# Redesigning a binder for the endonuclease Vsr, one round at a time

Target, DNA mismatch endonuclease Vsr from Bacteria: MQAVLQRDTAAEVRLCRALRAAGLRFRTDCRPEPNVRCKADIVFRREKVCIFIDGCFWHRCSTHFHLPKTNSAWWDEKVQATVDRDRRQTRLLRRNGWTVMRVWEHELTQAKMPSVVTRVRQKLRRSNRRCGPDASRVSGSPSRRKR

Starting binder: SEIERLIEEVKEAKDKPAALLKLIQAVERAEPEEESKAIAAIGDALPEMKLSPDDVRKVLENPELSKWIKDMLRFFLEYVRSQ

Computed backbone of the complex, before any changes:
Amino acid sequence: MQAVLQRDTAAEVRLCRALRAAGLRFRTDCRPEPNVRCKADIVFRREKVCIFIDGCFWHRCSTHFHLPKTNSAWWDEKVQATVDRDRRQTRLLRRNGWTVMRVWEHELTQAKMPSVVTRVRQKLRRSNRRCGPDASRVSGSPSRRKR
Amino acid sequence: SEIERLIEEVKEAKDKPAALLKLIQAVERAEPEEESKAIAAIGDALPEMKLSPDDVRKVLENPELSKWIKDMLRFFLEYVRSQ
């Protein structure tokens, strides 16, 4: 991932800082899976968890997206192609065993960041579970999620 | 608004890269809700801004811009080249 300048508190930098402050180690701006042509913003390679940060305009956020009125067909085509690519890439990554988390840029505020970090930790815990078939586990053990 | 004013400044500017840089820096400071509106407004105004590919490229070369701002400028460049 390209280094972000100090004045620019880009969502990627804010999320990375929060995850590092939480003691997490990861790679940035890299391809999670050889069979899928995409780069994720954050990759936990061992756990096979990756995170994509979606901007509201480019990924057609239902709440904040505004289509330009001039040359709207051109813009609509470009934005829609991004949405379609996201959907296809997410499906392919999941088929290759990846946990894919997509986060809106507007969710990466100081107020909401703790919730995002908690969600990431939950994804990492679930991906690390190596429990075998566990029909009999109901109490008394550290909580381990089914596969 | 500041965004609308800066859009007009780009339309009239002799130094297109400098005016464009001011505009996108204002977009970068905007709240997420206003950011998407700002991008749409810029998209609406692109034909009237009379930007050349070189104007956009010069702004893209600024090392202080965030990744998403550069992605936005690449879409603008693609639009300008398609005209």
């Amino acid at each position: 991932m390209q280094a972000v300048l100090q004045r620019d508190t880009a969502a990627e930098v804010r999320l990375c800082r929060a995850l590092r402050a939480a003691g997490l180690r990861f790679r940035t701006d890299c391809r999670p899976e050889p069979n899928v042509r995409c780069k994720a913003d954050i990759v936990f390679r061992r756990e096979k968890v990756c995170i994509f940060i979606d901007g509201c305009f480019w990924h057609r956020c239902s709440t904040h997206f505004h289509l330009p009125k001039t040359n709207s067909a051109w813009w609509d085509e470009k934005v829609q192609a991004t949405v379609d690519r996201d959907r296809r890439q997410t499906r392919l990554l999941r088929r290759n065993g990846w946990t894919v988390m997509r986060v809106w840029e507007h969710e990466l505020t100081q107020a909401k960041m703790p919730s995002v970090v908690t969600r990431v930790r939950q994804k990492l815990r679930r991906s690390n579970r190596r429990c075998g078939p566990d029909a009999s586990r109901v109490s008394g053990s550290p909580s381990r999620r089914k596969r | 608004s500041e965004i609308e004013r800066l859009i007009e400044e780009v339309k009239e500017a002799k130094d297109k890269p400098a005016a464009l840089l001011k505009l996108i820096q204002a977009v970068e400071r905007a709240e997420p809700e206003e950011e998407s509106k700002a991008i749409a407004a810029i998209g609406d105004a692109l034909p009237e801004m009379k930007l050349s590919p070189d104007d956009v490229r010069k702004v893209l070369e600024n090392p202080e811009l965030s990744k998403w701002i550069k992605d936005m400028l690449r879409f603008f460049l693609e639009y300008v080249r398609s005209q």

Both the structures and the rises and falls in binding described here come from a computer model judging interfaces it has itself predicted; nothing has been measured.

## Helix 3 along the target's His66–Thr70 loop

Round one pairs p.Asp44Ala with p.Lys67Tyr. Asp44, on the binder's helix 3, lies against the target's Pro68, Lys69 and Thr70. Its side chain hydrogen-bonds to the backbone of Lys69 and Thr70, and its own backbone bonds to Thr70. Lys67, on helix 5, only grazes the target's Glu12 and Asp41. What happens when both change? Computed binding goes down, and the working design stays as it is. The model can't place either new side chain reliably. Alanine has no polar group to replace aspartate's hydrogen bonds, which probably contributes, but the tyrosine changes too, so the blame can't be divided.

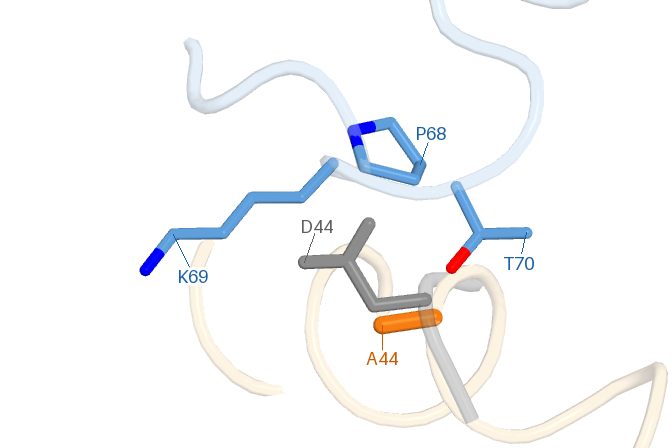
Close-up of p.Asp44Ala near the target's Pro68, Lys69 and Thr70, with the old side chain in gray, the new one in orange and the target's residues in blue. Each close-up shows one of several predicted models, with close polar atoms joined by dashes; the text goes by what most predictions agree on, which may be fewer bonds.

Round two is a single mutation, p.Ala40Ile. Ala40 sits one helical turn before Asp44 and touches the target's His66 and Pro68. The larger side chain leaves computed binding about where it was, so alanine stays. Isoleucine reaches Phe57 and keeps His66, but it gives up Pro68, and the binder's neighboring Lys37 lets go of His66. The likely reading is that the gains and losses roughly cancel.

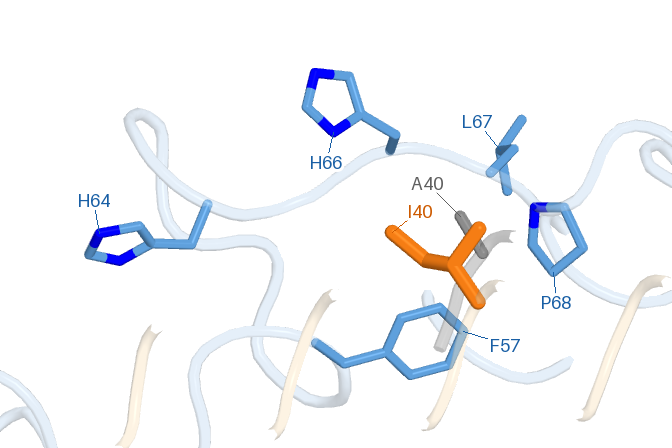
Close-up of p.Ala40Ile, with the target's Phe57, His64, His66, Leu67 and Pro68.

Round three returns to Asp44 with p.Asp44Leu and adds p.Glu35Asn. Glu35, also on helix 3, sits near the target's Glu105, two negative charges close together. Asp44 still has the contacts we saw in round one. The pair is expected to hurt binding badly, and neither mutation is kept. Neither new side chain has a dependable position. Leucine is greasy and can't make aspartate's hydrogen bonds, a plausible part of the loss, and easing the charge clash at 35 doesn't make up for it.

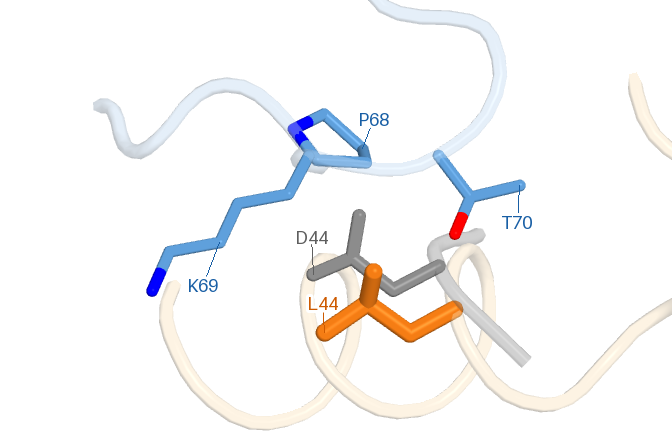
Close-up of p.Asp44Leu, with the target's Pro68, Lys69 and Thr70.

## Helix 5 beside Trp58

Now we move to helix 5 and p.Asp71Gln. Asp71 has no steady contact with the target. With this one change, computed binding goes up, and glutamine joins the working design. Gln71 now rests on the target's Trp58. The whole pose shifts as well, and the binder's Trp68 picks up contacts with Asp54, Gly55 and Trp58. A longer, uncharged side chain probably suits the face of a tryptophan better than a short, charged one, though the shift may matter just as much.

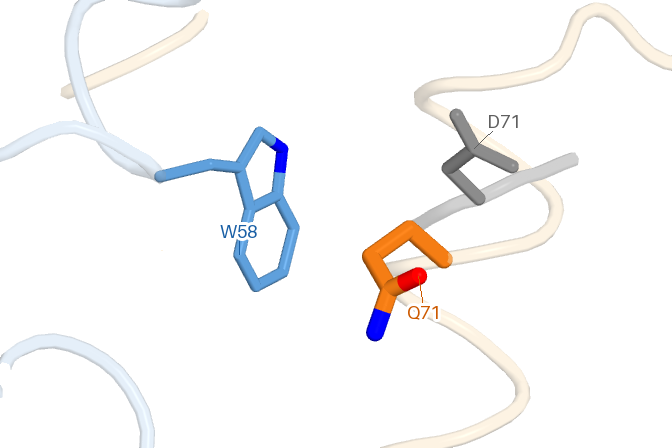
Close-up of p.Asp71Gln, with the target's Trp58.

## Position 43, between Phe57, Pro68 and Trp75

Round five is p.Gly43Leu, on helix 3. Gly43 has no side chain to offer and only brushes Pro68, Thr70 and Trp75. Leucine is expected to help, and it is carried forward. It packs on the target's Phe57, Pro68 and Trp75, while Ala40 loses Pro68, Gln71 loses Trp58 and Phe76 loses Trp75. The simplest inference is that a greasy side chain among greasy neighbors is worth more than those contacts.

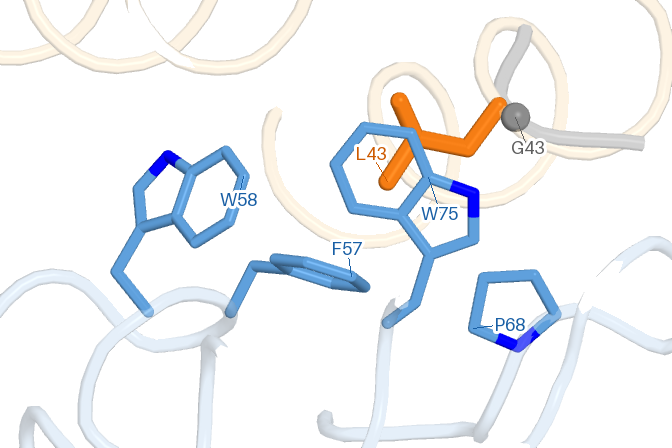
Close-up of p.Gly43Leu, with the target's Phe57, Trp58, Pro68 and Trp75.

Can position 43 take something bigger? Round six tries p.Leu43Tyr together with p.Tyr79Arg. Leu43 has the three contacts just described. Tyr79, near the end of helix 5, packs on the target's Asn71, Trp74 and Trp75 and hydrogen-bonds to Asn71. Computed binding goes down sharply, and both residues revert. Neither replacement can be placed with confidence. Arginine brings a charge where an aromatic ring lay on two tryptophans, and tyrosine is bulkier than leucine; either could be the cause.

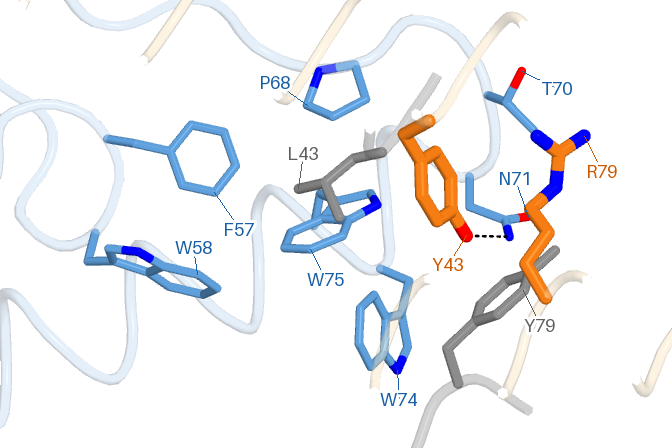
Close-up of p.Leu43Tyr and p.Tyr79Arg, with the target's Phe57, Trp58, Pro68, Thr70, Asn71, Trp74 and Trp75.

Round seven goes smaller, with p.Leu43Val, and adds p.Leu65Glu. Leu65 is in the loop before helix 5 and just grazes the target's Gln6 and Arg7. The pair is expected to hurt, and the working design doesn't change. Val43 still touches Pro68 and Trp75 but no longer Phe57, as its shorter side chain might suggest. Glu65 only skims Leu5, Gln6 and Arg7, so its share of the loss is unclear.

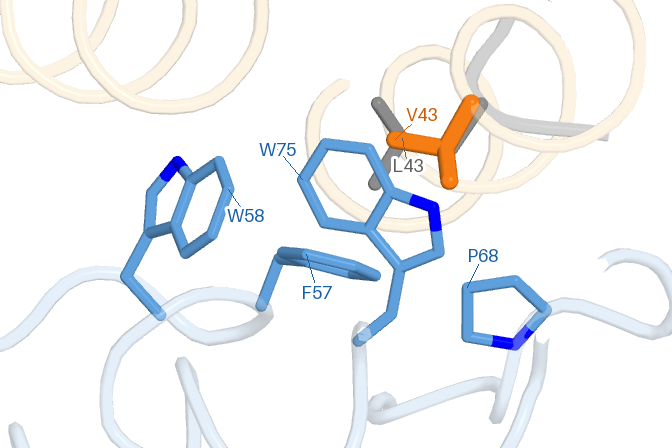
Close-up of p.Leu43Val, with the target's Phe57, Trp58, Pro68 and Trp75.

In round eight, position 43 turns polar with p.Leu43Ser, alongside p.Glu35Ile. Leu43 still packs on Phe57, Pro68 and Trp75, and Glu35 still faces the like charge of Glu105. Computed binding falls a long way, and neither mutation is adopted. Ser43 keeps Pro68 and Trp75 and even gains a hydrogen bond to Trp75, but it loses Phe57. The pose moves, and Asp44 gives up its packing on Pro68 and Lys69. Serine is small and polar, probably a poor filling for a greasy spot. Ile35 hardly touches Glu105.

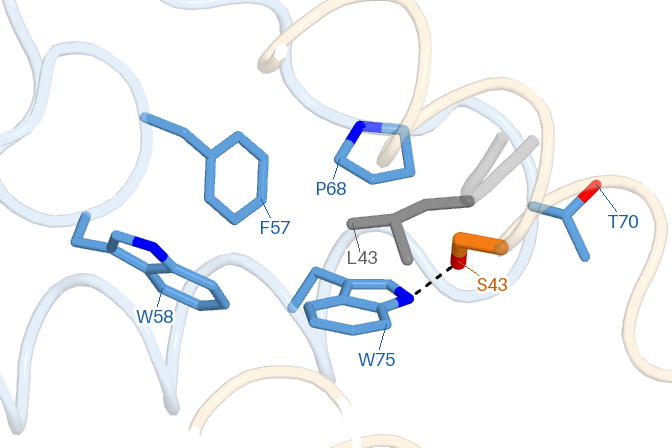
Close-up of p.Leu43Ser, with the target's Phe57, Trp58, Pro68, Thr70 and Trp75.

## Asp44 again, and the middle of both helices

Round nine tests Asp44 on its own, with p.Asp44Tyr. The aspartate packs on Pro68 and Lys69 and keeps its hydrogen bonds to the backbone of Lys69 and Thr70, plus the one from its own backbone to Thr70. The change is expected to hurt a great deal, so aspartate stays. The model finds no trustworthy position for the tyrosine. This time no second mutation clouds the result: a large aromatic ring seems unable to stand in for a compact, charged side chain here.

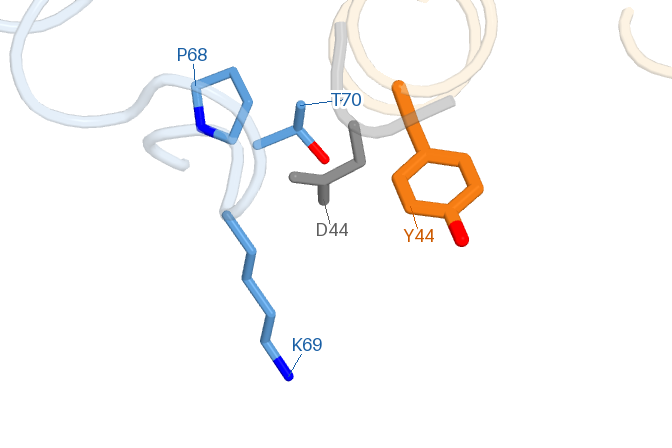
Close-up of p.Asp44Tyr, with the target's Pro68, Lys69 and Thr70.

Round ten combines p.Ala41Glu on helix 3 with p.Phe76Met on helix 5. Ala41 has no steady contact with the target, and Phe76 only grazes Trp75. Computed binding goes up, and both mutations enter the working design. Yet Glu41 still touches nothing steadily, and Met76 grazes Trp75 just as phenylalanine did. Elsewhere, Gln71 settles back on Trp58 and the binder's Lys70 leaves the target's Gln6. The contacts don't really explain the gain, nor which mutation brings it.

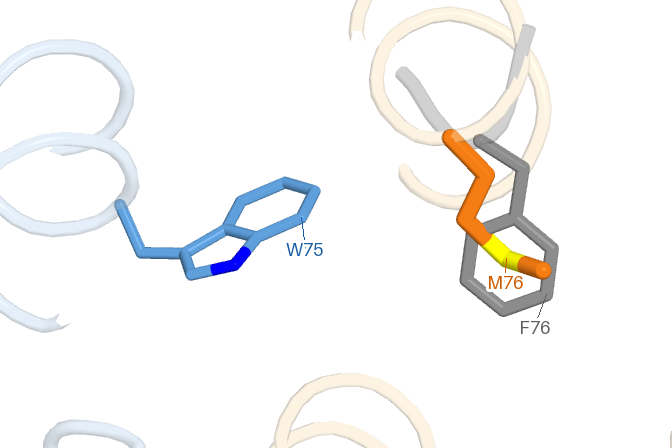
Close-up of p.Phe76Met, with the target's Trp75.

Round eleven enlarges one residue and reshapes another, with p.Phe75Trp and p.Ile39Leu. Phe75, on helix 5, packs on the target's Trp58, Trp75 and Lys78. Ile39, on helix 3, packs on Phe57. Together they send computed binding down, and both are dropped. Trp75 of the binder gains Phe57 and Val79 but loses the target's own Trp75, while Leu39 adds Trp58. Nearby, Ser36 loses Cys56, His64 and its hydrogen bond to the backbone of Phe57. The extra bulk may disturb a fit that already works, though the pair can't be separated.

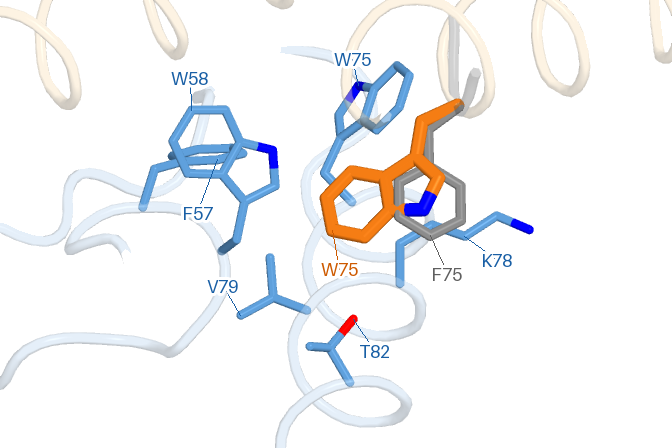
Close-up of p.Phe75Trp, with the target's Phe57, Trp58, Trp75, Lys78, Val79 and Thr82.

## The Trp74 end of helix 5, and position 43 once more

Round twelve takes p.Trp68Ser and p.Tyr79Phe. Trp68 packs on the target's Asp54, Gly55, Trp58 and His59, and its backbone hydrogen-bonds to Trp58. Tyr79 packs on Asn71, Trp74 and Trp75 and hydrogen-bonds to Asn71. This pair is expected to help, and both mutations are kept. Ser68 keeps only the backbone bond. Phe79 keeps all three packing partners but not the hydrogen bond, and Ala40 loses His66. On paper contacts are lost, so the list doesn't account for the gain. It does suggest that the ring at 79 matters more than its hydroxyl.

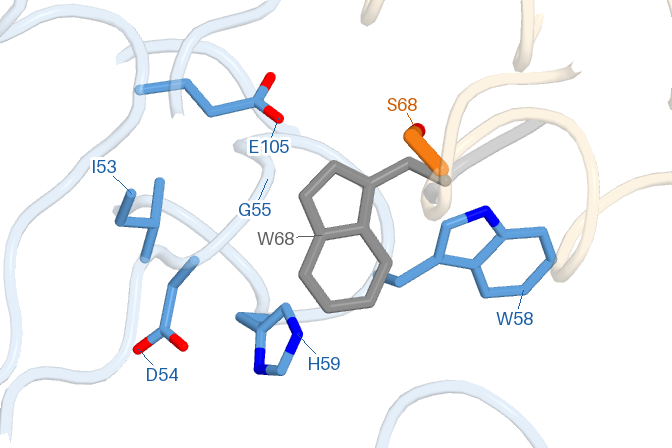
Close-up of p.Trp68Ser, with the target's Ile53, Asp54, Gly55, Trp58, His59 and Glu105.

Round thirteen swaps greasy for greasy, with p.Leu43Ile and p.Phe79Leu. Leu43 now reaches Phe57, Trp58, Pro68 and Trp75, and Phe79 packs on Asn71, Trp74 and Trp75. Computed binding drops far, and the working design stands. Ile43 loses Trp58, Leu79 loses Asn71, and the binder's Leu46 loses Trp75. A new salt bridge from Lys67 to the target's Asp29 doesn't rescue it. Losing an aromatic ring beside two tryptophans is a likely factor, but position 43 changes too.

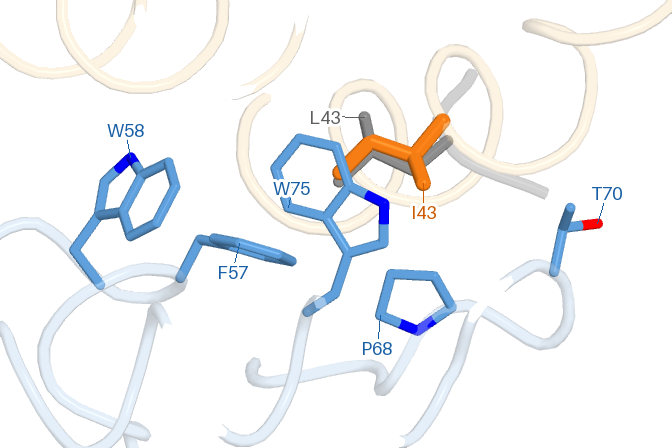
Close-up of p.Leu43Ile, with the target's Phe57, Trp58, Pro68, Thr70 and Trp75.

## The loop before helix 5, and the edges

Round fourteen changes the loop, with p.Asn62Lys and p.Leu65Phe. Neither old residue holds a steady contact. Even so, the pair is expected to hurt badly, and neither is taken up. Lys62 touches nothing, and Phe65 barely meets Ala10. Glu31 gains a salt bridge with the target's Arg7, but Leu43 loses Trp58 and Pro68. That loss fits the drop; why loop changes should cause it, the contacts don't say.

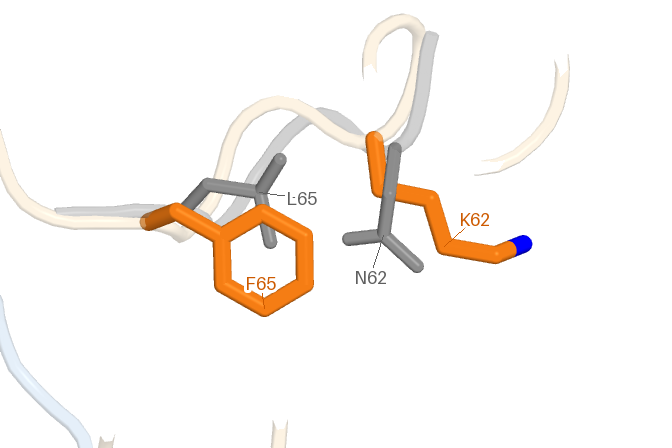
Close-up of p.Leu65Phe and p.Asn62Lys, with the old binder laid onto the new pose and no target residue close enough to be drawn.

Round fifteen is p.Ser82Ile, near the binder's tail, where Ser82 skims the target's Trp74. Computed binding hardly moves, and serine stays. Isoleucine does pack on Trp74, but at this edge the extra greasy contact seems to add little.

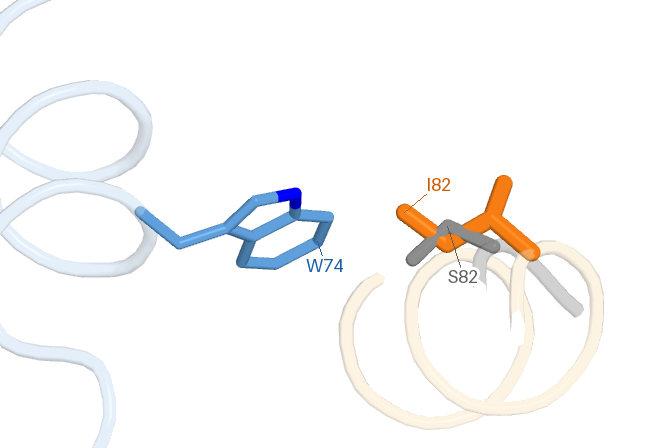
Close-up of p.Ser82Ile, with the target's Trp74.

Round sixteen makes two greasy positions more polar, with p.Leu43Gln and p.Met72His. Leu43 has its four partners, and Met72, on helix 5, packs on Trp58. Computed binding falls steeply, and both are rejected. Gln43 loses only Trp58, and His72 still packs there, but Ser36 loses Cys56 and Pro47 loses Thr70. Polar side chains probably fit this greasy patch less well, though we can't say which one costs more.

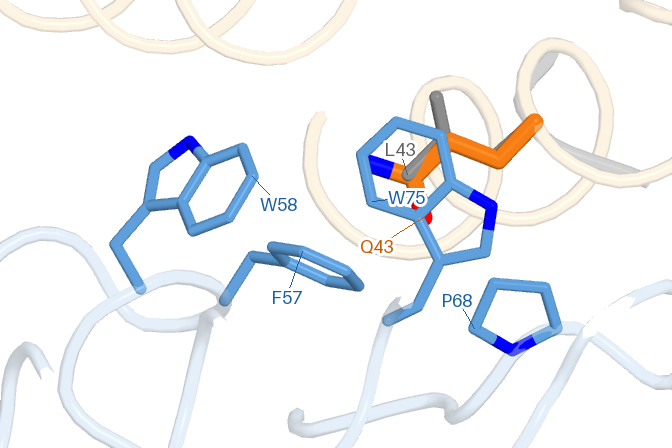
Close-up of p.Leu43Gln, with the target's Phe57, Trp58, Pro68 and Trp75.

Round seventeen is p.Glu64Asn, in the loop, where Glu64 packs on the target's Leu5. The prediction is practically level, so glutamate remains. Asn64 trades Leu5 for Arg7, and Ala40 touches His66 again. One modest contact replaces another, which fits the flat result.

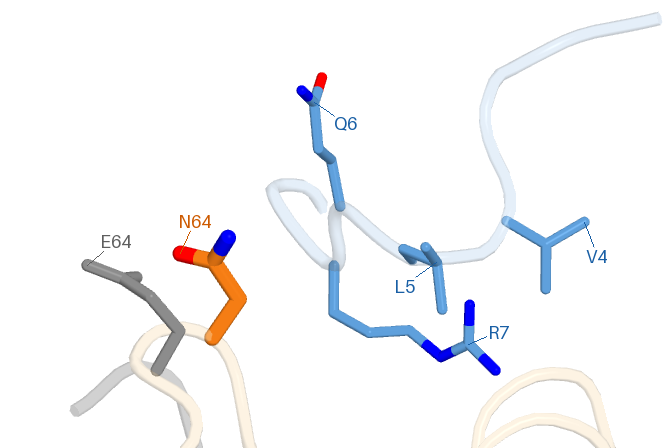
Close-up of p.Glu64Asn, with the target's Val4, Leu5, Gln6 and Arg7.

## The whole interface

The best design overall is the one standing after round twelve. It carries p.Asp71Gln, p.Gly43Leu, p.Ala41Glu, p.Phe76Met, p.Trp68Ser and p.Tyr79Phe, and its computed binding is far better than the start's.

Final binder: SEIERLIEEVKEAKDKPAALLKLIQAVERAEPEEESKAIAEILDALPEMKLSPDDVRKVLENPELSKSIKQMLRFMLEFVRSQ

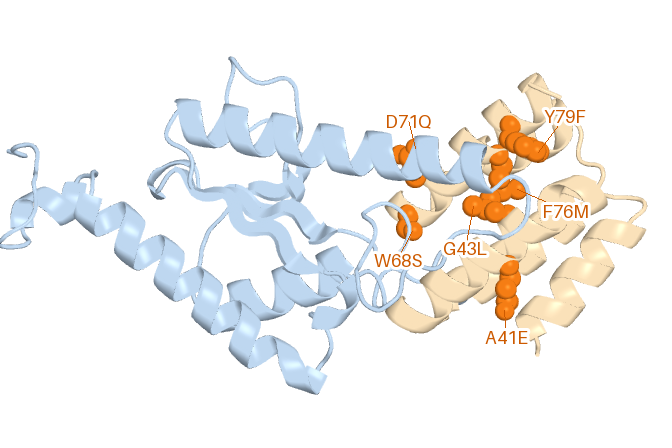
The whole final complex, with the target in pale blue, the binder in pale orange and the side chains that differ from the start as orange spheres.

So what does this target want from a binder? At position 43, the predictions favor leucine, set among Phe57, Trp58, Pro68 and Trp75. It beats glycine in a clean test; tyrosine, valine, serine, isoleucine and glutamine all do worse, though always alongside another mutation. At 44, they favor aspartate, which bonds to the backbone of Lys69 and Thr70. Tyrosine fails there alone, and alanine and leucine fail in pairs.

On helix 5, an uncharged glutamine at 71 looks better than aspartate beside Trp58. Position 79 seems to want an aromatic ring against Trp74 and Trp75, since arginine and leucine both go with large losses, again in pairs. Met72 and Phe75 are best left alone on present evidence, which comes only from paired changes.

Avoid giving up leucine at 43 or aspartate at 44, and don't count contacts as if each were a gain: round eleven adds several and is still predicted to bind worse, while round twelve sheds several and is predicted to bind better. Positions 40, 64 and 82 appear tolerant of the single changes tried.